# Designing a minibinder against the RsbT co-antagonist rsbRD N-terminal domain

A tryptophan sits on the helical face of this target, an RsbT co-antagonist protein rsbRD N-terminal domain-containing protein from Balneolaceae, amid a mix of hydrophobic and charged side chains. The binder is a 94-residue minibinder. All structures and binding outcomes here are computed predictions, with no experimental measurements behind them.

Target: MNLNNLLRSDRQEIIDWASESLARCPLKHYRESDPEENKERLSRLFDLAESCIHTKNLIPMMEYSKKIGEERYRQHFDLEEVHVAFNVLEEAIWTKITEKVEPKYYPQAFGMVSTVLGFGKETLAVTYVSLSSQKGKMKSLNLSGMFQSS

Starting binder: MSELEKFLEEFEKIVEENGKSGFLRGMARRIMKFGNMALKNGSYKEAFKAAKLFIRDYVELMKIKLKAIPKDDERYKLYEEALKDYEKLKKILE

Modelled complex:
């Protein structure tokens, strides 16, 4: 079975598995989160990732991940908490690849999934670094002597 | 030598050793990006945190991959060695 057919045929099982993993997440903002809202968010992320894999176009993932990163940063989510949704989804997809894709095709299948979801996580991290850098520049400007002391 | 500089030195070796696999090279590239940003950027705390998260995440993904690959698969040794390298790198950052 190839990756595109796997994502189409096993969509609901992948989302259900990822949603169950997210529901057991001990991180602060997920301990009391609404499971149905989390599942809807995972579904949107899955469909976006599948589309990016199919079209080989990462721009929609960049735009989505930047927007979510900015929102979560303002809501005081740790970067780890924002990455968790991407991680549970990637791990569920990887598990399905190991079950249904022939091992000789693993490099292509794992490579495509890691590229798309990894790029989303990379964009989140760049967004967090950028927003933190703006705050750091304000503190550095007010405490200019700290650069010389270190 | 700072912990970050030690991390980047070990990391460059891992990038060279993982060049045989596009997947492993891509994982290494992301960790290198944030390690370098942490070294050169005034907001190194978040960049350093990002590098830690990527290596932790990739260690877990590699464990999933290794559970599925038969031990007699010709790629098993490559992925097992990559996992050991990434666990060593993770320890440097802890």
């Amino acid at each position: 079975m190839n990756l595109n057919n796997l994502l189409r045929s096993d969509r609901q099982e992948i989302i259900d598995w990822a949603s169950e993993s997210l529901a057991r997440c001990p991180l602060k903002h997920y301990r009391e989160s609404d499971p149905e809202e989390n599942k809807e968010r995972l579904s949107r992320l899955f469909d976006l990732a599948e589309s990016c894999i199919h079209t080989k176009n990462l721009i929609p993932m960049m735009e989505y991940s930047k927007k979510i990163g900015e929102e979560r940063y303002r809501q005081h989510f740790d970067l780890e908490e924002v990455h968790v949704a991407f991680n549970v989804l990637e791990e569920a997809i990887w598990t399905k690849i190991t079950e249904k894709v022939e091992p000789k095709y693993y490099p292509q299948a794992f490579g495509m999934v890691s590229t798309v979801l990894g790029f989303g996580k990379e964009t989140l991290a760049v967004t967090y670094v950028s927003l933190s850098s703006q705050k750091g520049k304000m503190k550095s400007l007010n405490l200019s002597g700290m650069f010389q002391s270190s | 030598m700072s912990e970050l500089e030690k991390f980047l030195e070990e990391f460059e070796k891992i990038v060279e050793e993982n060049g045989k696999s596009g997947f492993l090279r891509g994982m290494a590239r992301r960790i290198m990006k944030f390690g370098n940003m942490a070294l050169k950027n005034g907001s190194y705390k978040e960049a350093f945190k990002a590098a830690k998260l990527f290596i932790r995440d990739y260690v877990e993904l590699m464990k999933i991959k290794l559970k599925a690959i038969p031990k007699d698969d010709e790629r098993y040794k490559l992925y097992e060695e990559a996992l050991k390298d990434y666990e060593k790198l993770k320890k440097i950052l802890e």

The binder lays helices 2 and 3 across the site, with helix 3 passing over that tryptophan, target W94. Mutations are always in the binder, and each mutant is compared with the parent, meaning the best design so far.

## F23K + I69L

Binder F23, in helix 2, packs against target W94 and S114, while loop residue I69 rests on target Y106. The pair is predicted to strengthen binding and becomes the parent.

L69 keeps the Y106 contact, K23 finds no steady partner, and binder D57 gains a hydrogen bond to target H83. Leucine may suit the loop better, but the contacts don't explain why giving up an aromatic patch comes out ahead.

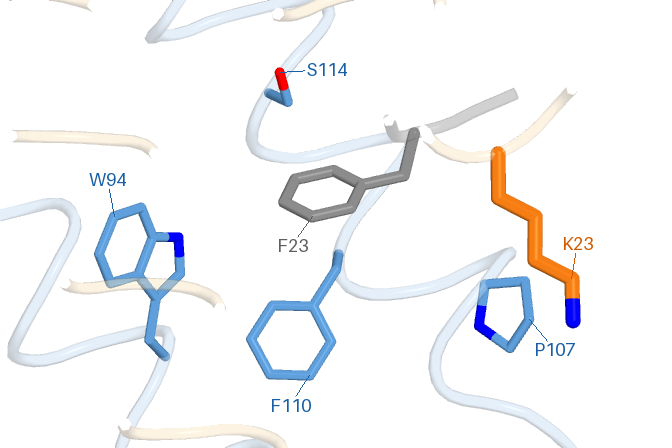
F23K near target W94, P107, F110 and S114, with the old side chain gray, the new one orange and target residues blue. Throughout, dashed lines are the polar contacts of just the one model drawn; the text goes by what most predictions agree on, which may be fewer bonds.

## F34Y + S43M

Binder F34, in helix 2, lies against target E122, A125 and V126. S43, in the following loop, touches target S132 and hydrogen-bonds to the backbone of S133. This mutant is predicted to destabilize the complex severely and is dropped.

No reliable bound arrangement emerges. Tyrosine may push a hydroxyl into a snug, largely nonpolar spot, and methionine cannot make serine's side-chain hydrogen bond. Either could be responsible.

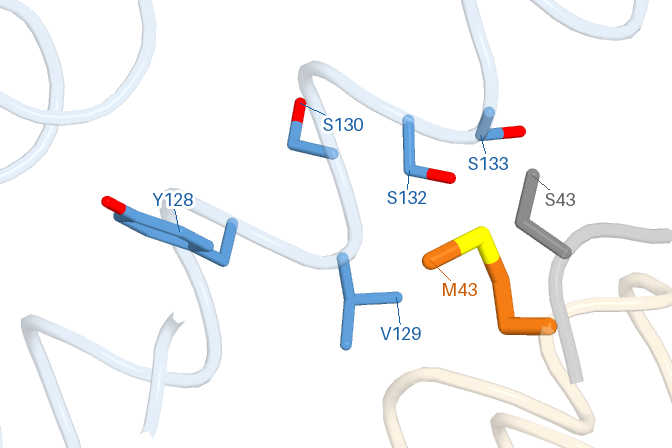
S43M, laid onto the parent's pose, beside target Y128, V129, S130, S132 and S133.

## A68M

Binder A68, at the end of helix 3, nestles against target T98 and Y106. Methionine here is predicted to weaken binding drastically, so alanine stays.

The model cannot place this binder with confidence. The likeliest reading is that the helix runs too close to the target to leave room for a long side chain.

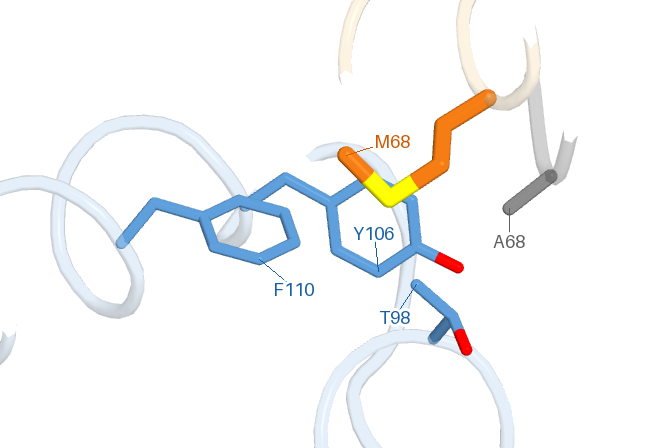
A68M with target T98, Y106 and F110.

## E60V + K65I

Both positions are in helix 3, where E60 grazes target E91 and W94 and K65 leans on target F110. Together the mutations are predicted to stabilize the complex, and both are carried forward.

V60 still only brushes its neighbors, and I65 keeps the F110 contact. The benefit is plausibly chemical: an acid is removed from beside target E91, and a hydrocarbon replaces a charged side chain against an aromatic ring. Their shares can't be separated.

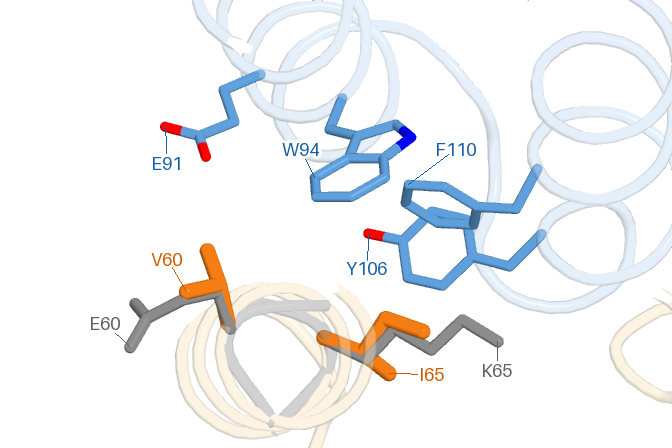
K65I and E60V with target E91, W94, Y106 and F110.

## R56K + L69D

Binder R56, in helix 3, forms a salt bridge with target E80, and L69 covers target Y106. Changing both is predicted to weaken binding, and the parent stands.

K56 keeps the charge but holds no steady contact, perhaps because it lacks arginine's reach. D69 leaves Y106 and just skims target P103, which binder P70 stops packing against. Aspartate looks like a poor match for that ring-lined surface, though either loss could matter.

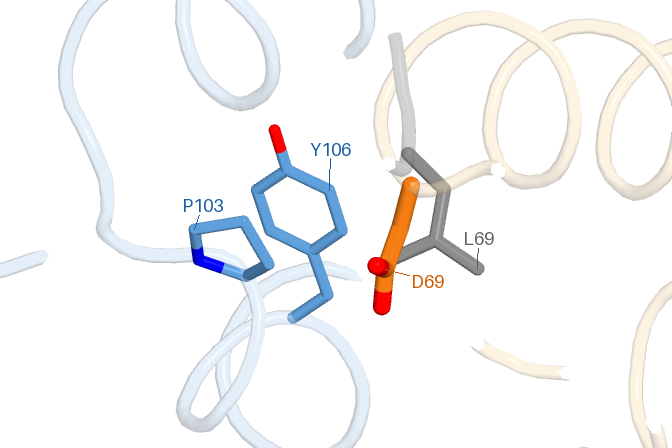
L69D next to target P103 and Y106.

## K23F

In the current parent, K23 has settled against target P107. Restoring phenylalanine is predicted to strengthen binding, making this the new parent.

F23 now packs against target F110 and G111, where a flat nonpolar ring probably covers the surface better than lysine. In hindsight, the first mutant's gain may have come from I69L, although the surrounding sequence has changed since then.

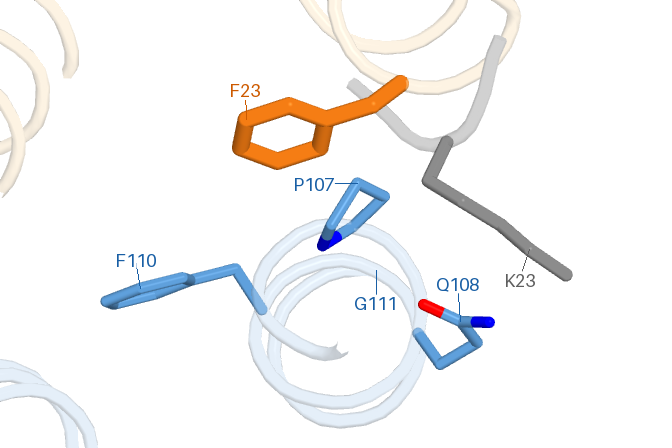
K23F with target P107, Q108, F110 and G111.

## F34L + N41K

Binder F34 spans target E122, A125 and V126, whereas loop residue N41 has no lasting target contact. The combination is predicted to destabilize the complex and is set aside.

L34 barely reaches A125, and K41 stays out of contact. Binder M37 picks up packing against target V126 and V129, apparently without making up the difference. Leucine being too small for the patch is the natural inference, but N41K isn't excluded.

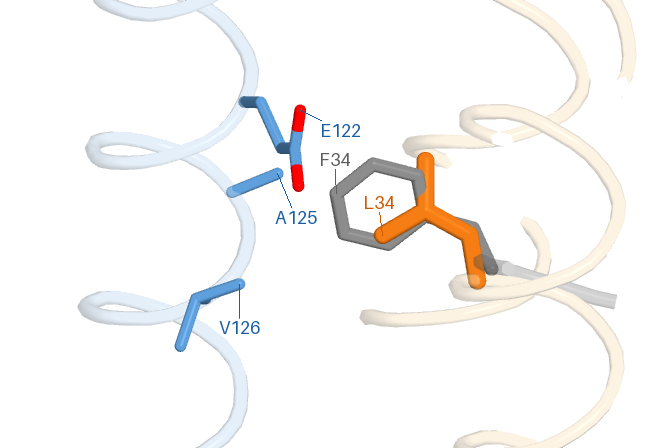
F34L facing target E122, A125 and V126.

## E46I + I55M

Binder E46, early in helix 3, packs against target Y128 and V129, while I55 has no steady partner on the target. Predicted binding is essentially unchanged, so neither mutation is kept.

I46 adds contact with target S132, and M55 remains off the interface. Elsewhere, binder K49 loses its salt bridge to target D78, and binder D57 leaves target H83 and sits near the like-charged E90. These losses may cancel the extra packing.

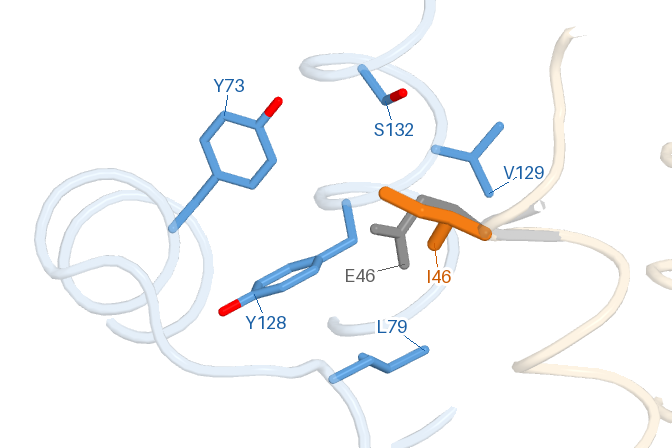
E46I among target Y73, L79, Y128, V129 and S132.

## A68G

The methyl group of binder A68 touches target T98. Removing it leaves the predicted stability of the complex about the same, and the parent keeps alanine.

G68 makes a backbone hydrogen bond to target Y106, which may offset the lost packing and glycine's low helix propensity. Alongside A68M, this suggests the position needs to stay small.

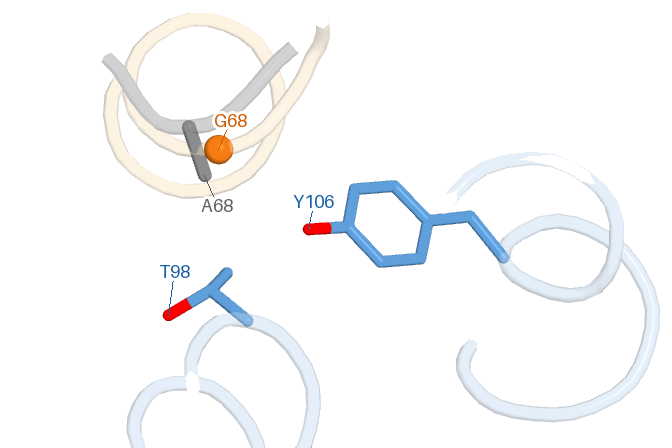
A68G beside target T98 and Y106.

## K49I + A68G

Binder K49, in helix 3, pairs with target D78, and A68 again starts against target T98. This mutant has no appreciable effect on predicted binding and is not adopted.

I49 only grazes target L79, while G68 repeats its backbone bond to Y106. Since A68G alone is neutral, the D78 salt bridge seems dispensable, as peripheral charge pairs often are.

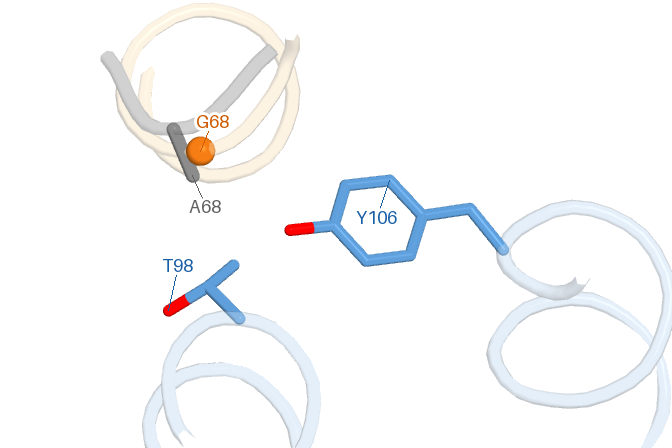
A68G in the double mutant, with target T98 and Y106.

## F34W + I64F

Binder F34 sits on target E122, A125 and V126, and I64, in helix 3, sits on target W94. Enlarging both is predicted to destabilize the complex greatly, and the mutant is discarded.

W34 keeps its neighbors and adds a hydrogen bond to E122, while F64 extends to target T95 and T98. However, binder R30 loses its bond to target S114, and binder D57 stops packing on target H83. The bulkier rings may shift the helices, but the contacts alone don't account for so large a drop.

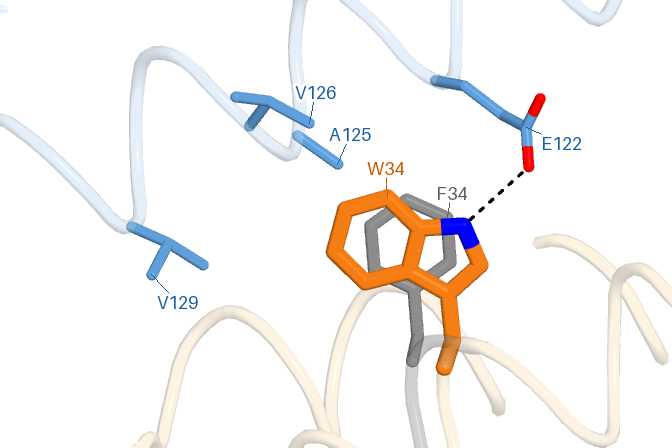
F34W with target E122, A125, V126 and V129.

## I55M + L61F + M62L

Of these helix 3 residues, only L61 steadily touches the target, at W94 and F110. The triple mutant is predicted to stabilize the complex and takes over as parent.

F61 packs against target E90, E91 and W94, while M55 and L62 stay off the interface. Binder M37 also gains contact with target V129, and V60 with E91. An aromatic ring beside the tryptophan is an appealing explanation, though the other mutations could help through the binder's own fold.

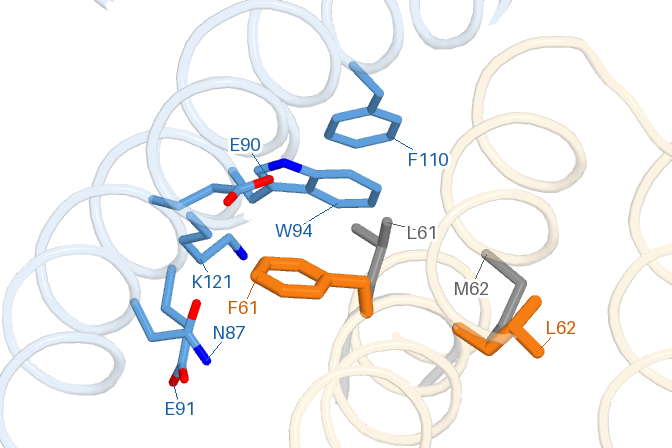
L61F and M62L with target N87, E90, E91, W94, F110 and K121.

## E46S + L53K

Binder E46 contacts target V129 and S132, and L53, further along helix 3, fits against target L79, E80 and H83. These mutations are predicted to weaken binding sharply and go no further.

S46 hydrogen-bonds to S132 and K53 forms a salt bridge with E80, but the packing on L79 and H83 is gone. Binder D57 also loses its hydrogen bonds to target H83 and N87. I suspect lysine disrupts a hydrophobic anchor and unsettles the nearby polar network, although E46S is never tested alone.

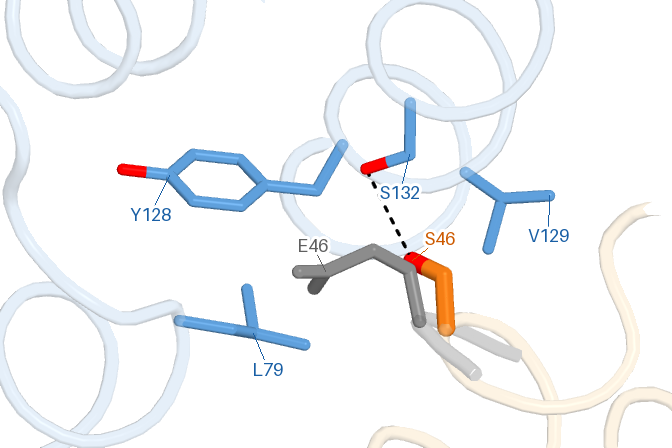
E46S near target L79, Y128, V129 and S132.

## F23L + R30S

Binder F23 now touches target W94, P107 and F110. R30, also in helix 2, bonds to the backbone of target S114 and G118 and forms a salt bridge with E122. Predicted binding holds roughly steady, and the parent is retained.

L23 keeps only F110, and S30 hydrogen-bonds to E122. The tolerance is surprising given how much contact disappears. Binder R29 and K33 may supply enough positive charge around E122 without R30.

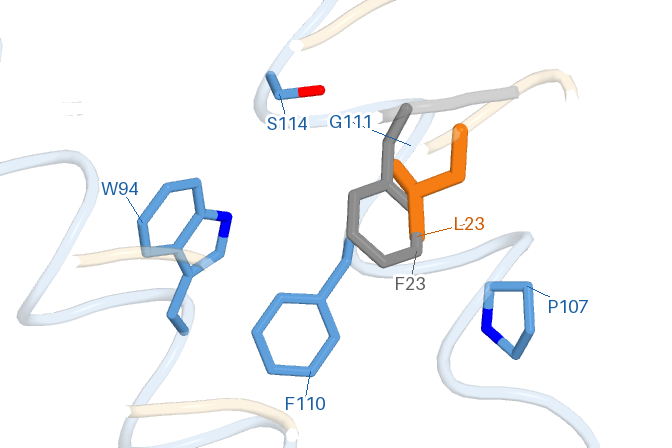
F23L with target W94, P107, F110, G111 and S114.

## R30K + F54H

Binder R30 links target S114, G118 and E122, while F54, in helix 3, packs against target H83 and K121. The pair is predicted to destabilize the complex and is rejected.

K30 merely rests on E122, and H54 makes only glancing contacts. Binder F23 also loses target F110, and K33 its packing on E122. Because serine is tolerated at position 30, the smaller, more polar ring at 54 is the stronger suspect, though lysine could carry its own cost.

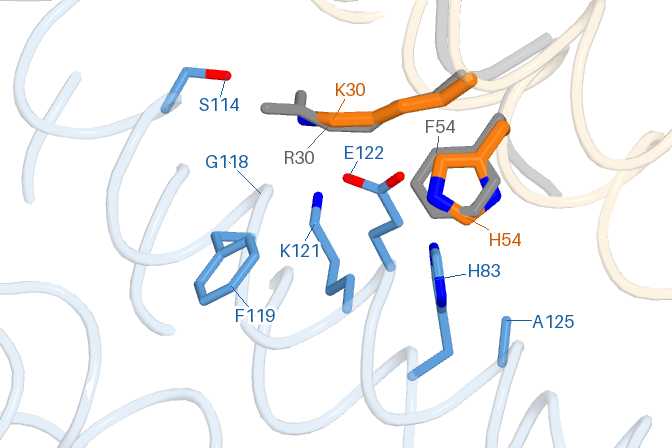
R30K and F54H with target H83, S114, G118, F119, K121, E122 and A125.

## E46I + V60I

Binder E46 lies against target V129 and S132, and V60 against target E91. The mutant is predicted neither to strengthen nor to weaken binding noticeably, so the parent stays.

I46 adds target Y128, and I60 keeps the same partner as valine. A little more hydrocarbon at these spots appears to buy nothing, matching the earlier E46I mutant.

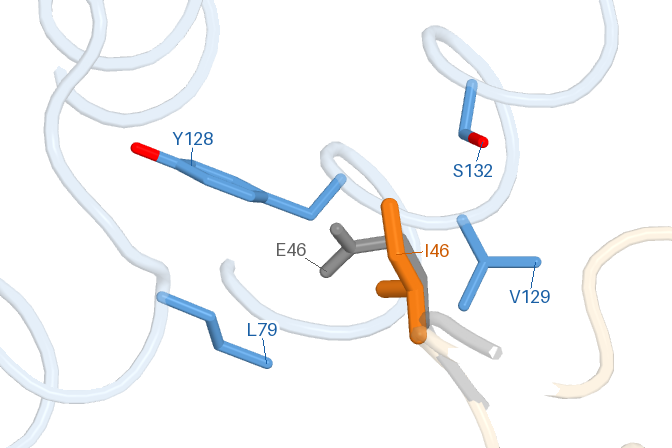
E46I with target L79, Y128, V129 and S132.

## The best design

The I55M + L61F + M62L mutant is the best overall, and it also carries E60V, K65I and I69L. Its modelled interface is confident, and it is predicted to bind far more strongly than the starting design.

Final binder: MSELEKFLEEFEKIVEENGKSGFLRGMARRIMKFGNMALKNGSYKEAFKAAKLFMRDYVVFLKIILKALPKDDERYKLYEEALKDYEKLKKILE

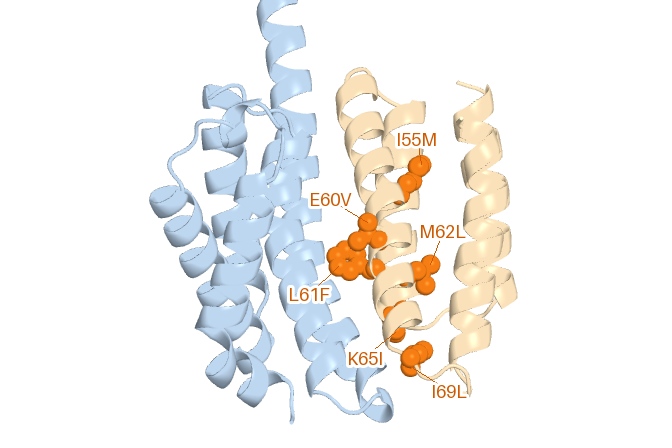
The final complex, with the target pale blue, the binder pale orange and side chains that differ from the start as orange spheres.

## What this target wants

The predictions favor nonpolar cover around target W94, Y106 and F110, supplied by binder F23, F61, I64, I65 and L69, with uncharged V60 beside target E91. Binder position 68 should stay as small as alanine or glycine.

Further along the site, they favor binder F34 on target A125 and V126, L53 on target L79, and F54 against target H83 and K121. Every mutant altering these fares worse, though always with a second mutation present. The favored designs also keep binder R56 paired with target E80, D57 among target H83, N87 and K121, basic residues around target E122, and S43 bonded to the backbone near target S133.

Binder positions 30, 46 and 49 look more forgiving. The predictions argue against bulk at 68 and, less directly, against charge at 53 or 69, a polar ring at 54, and enlarging 34 and 64 together. An added hydrogen bond or salt bridge is no assurance of better predicted binding when it disturbs the existing fit.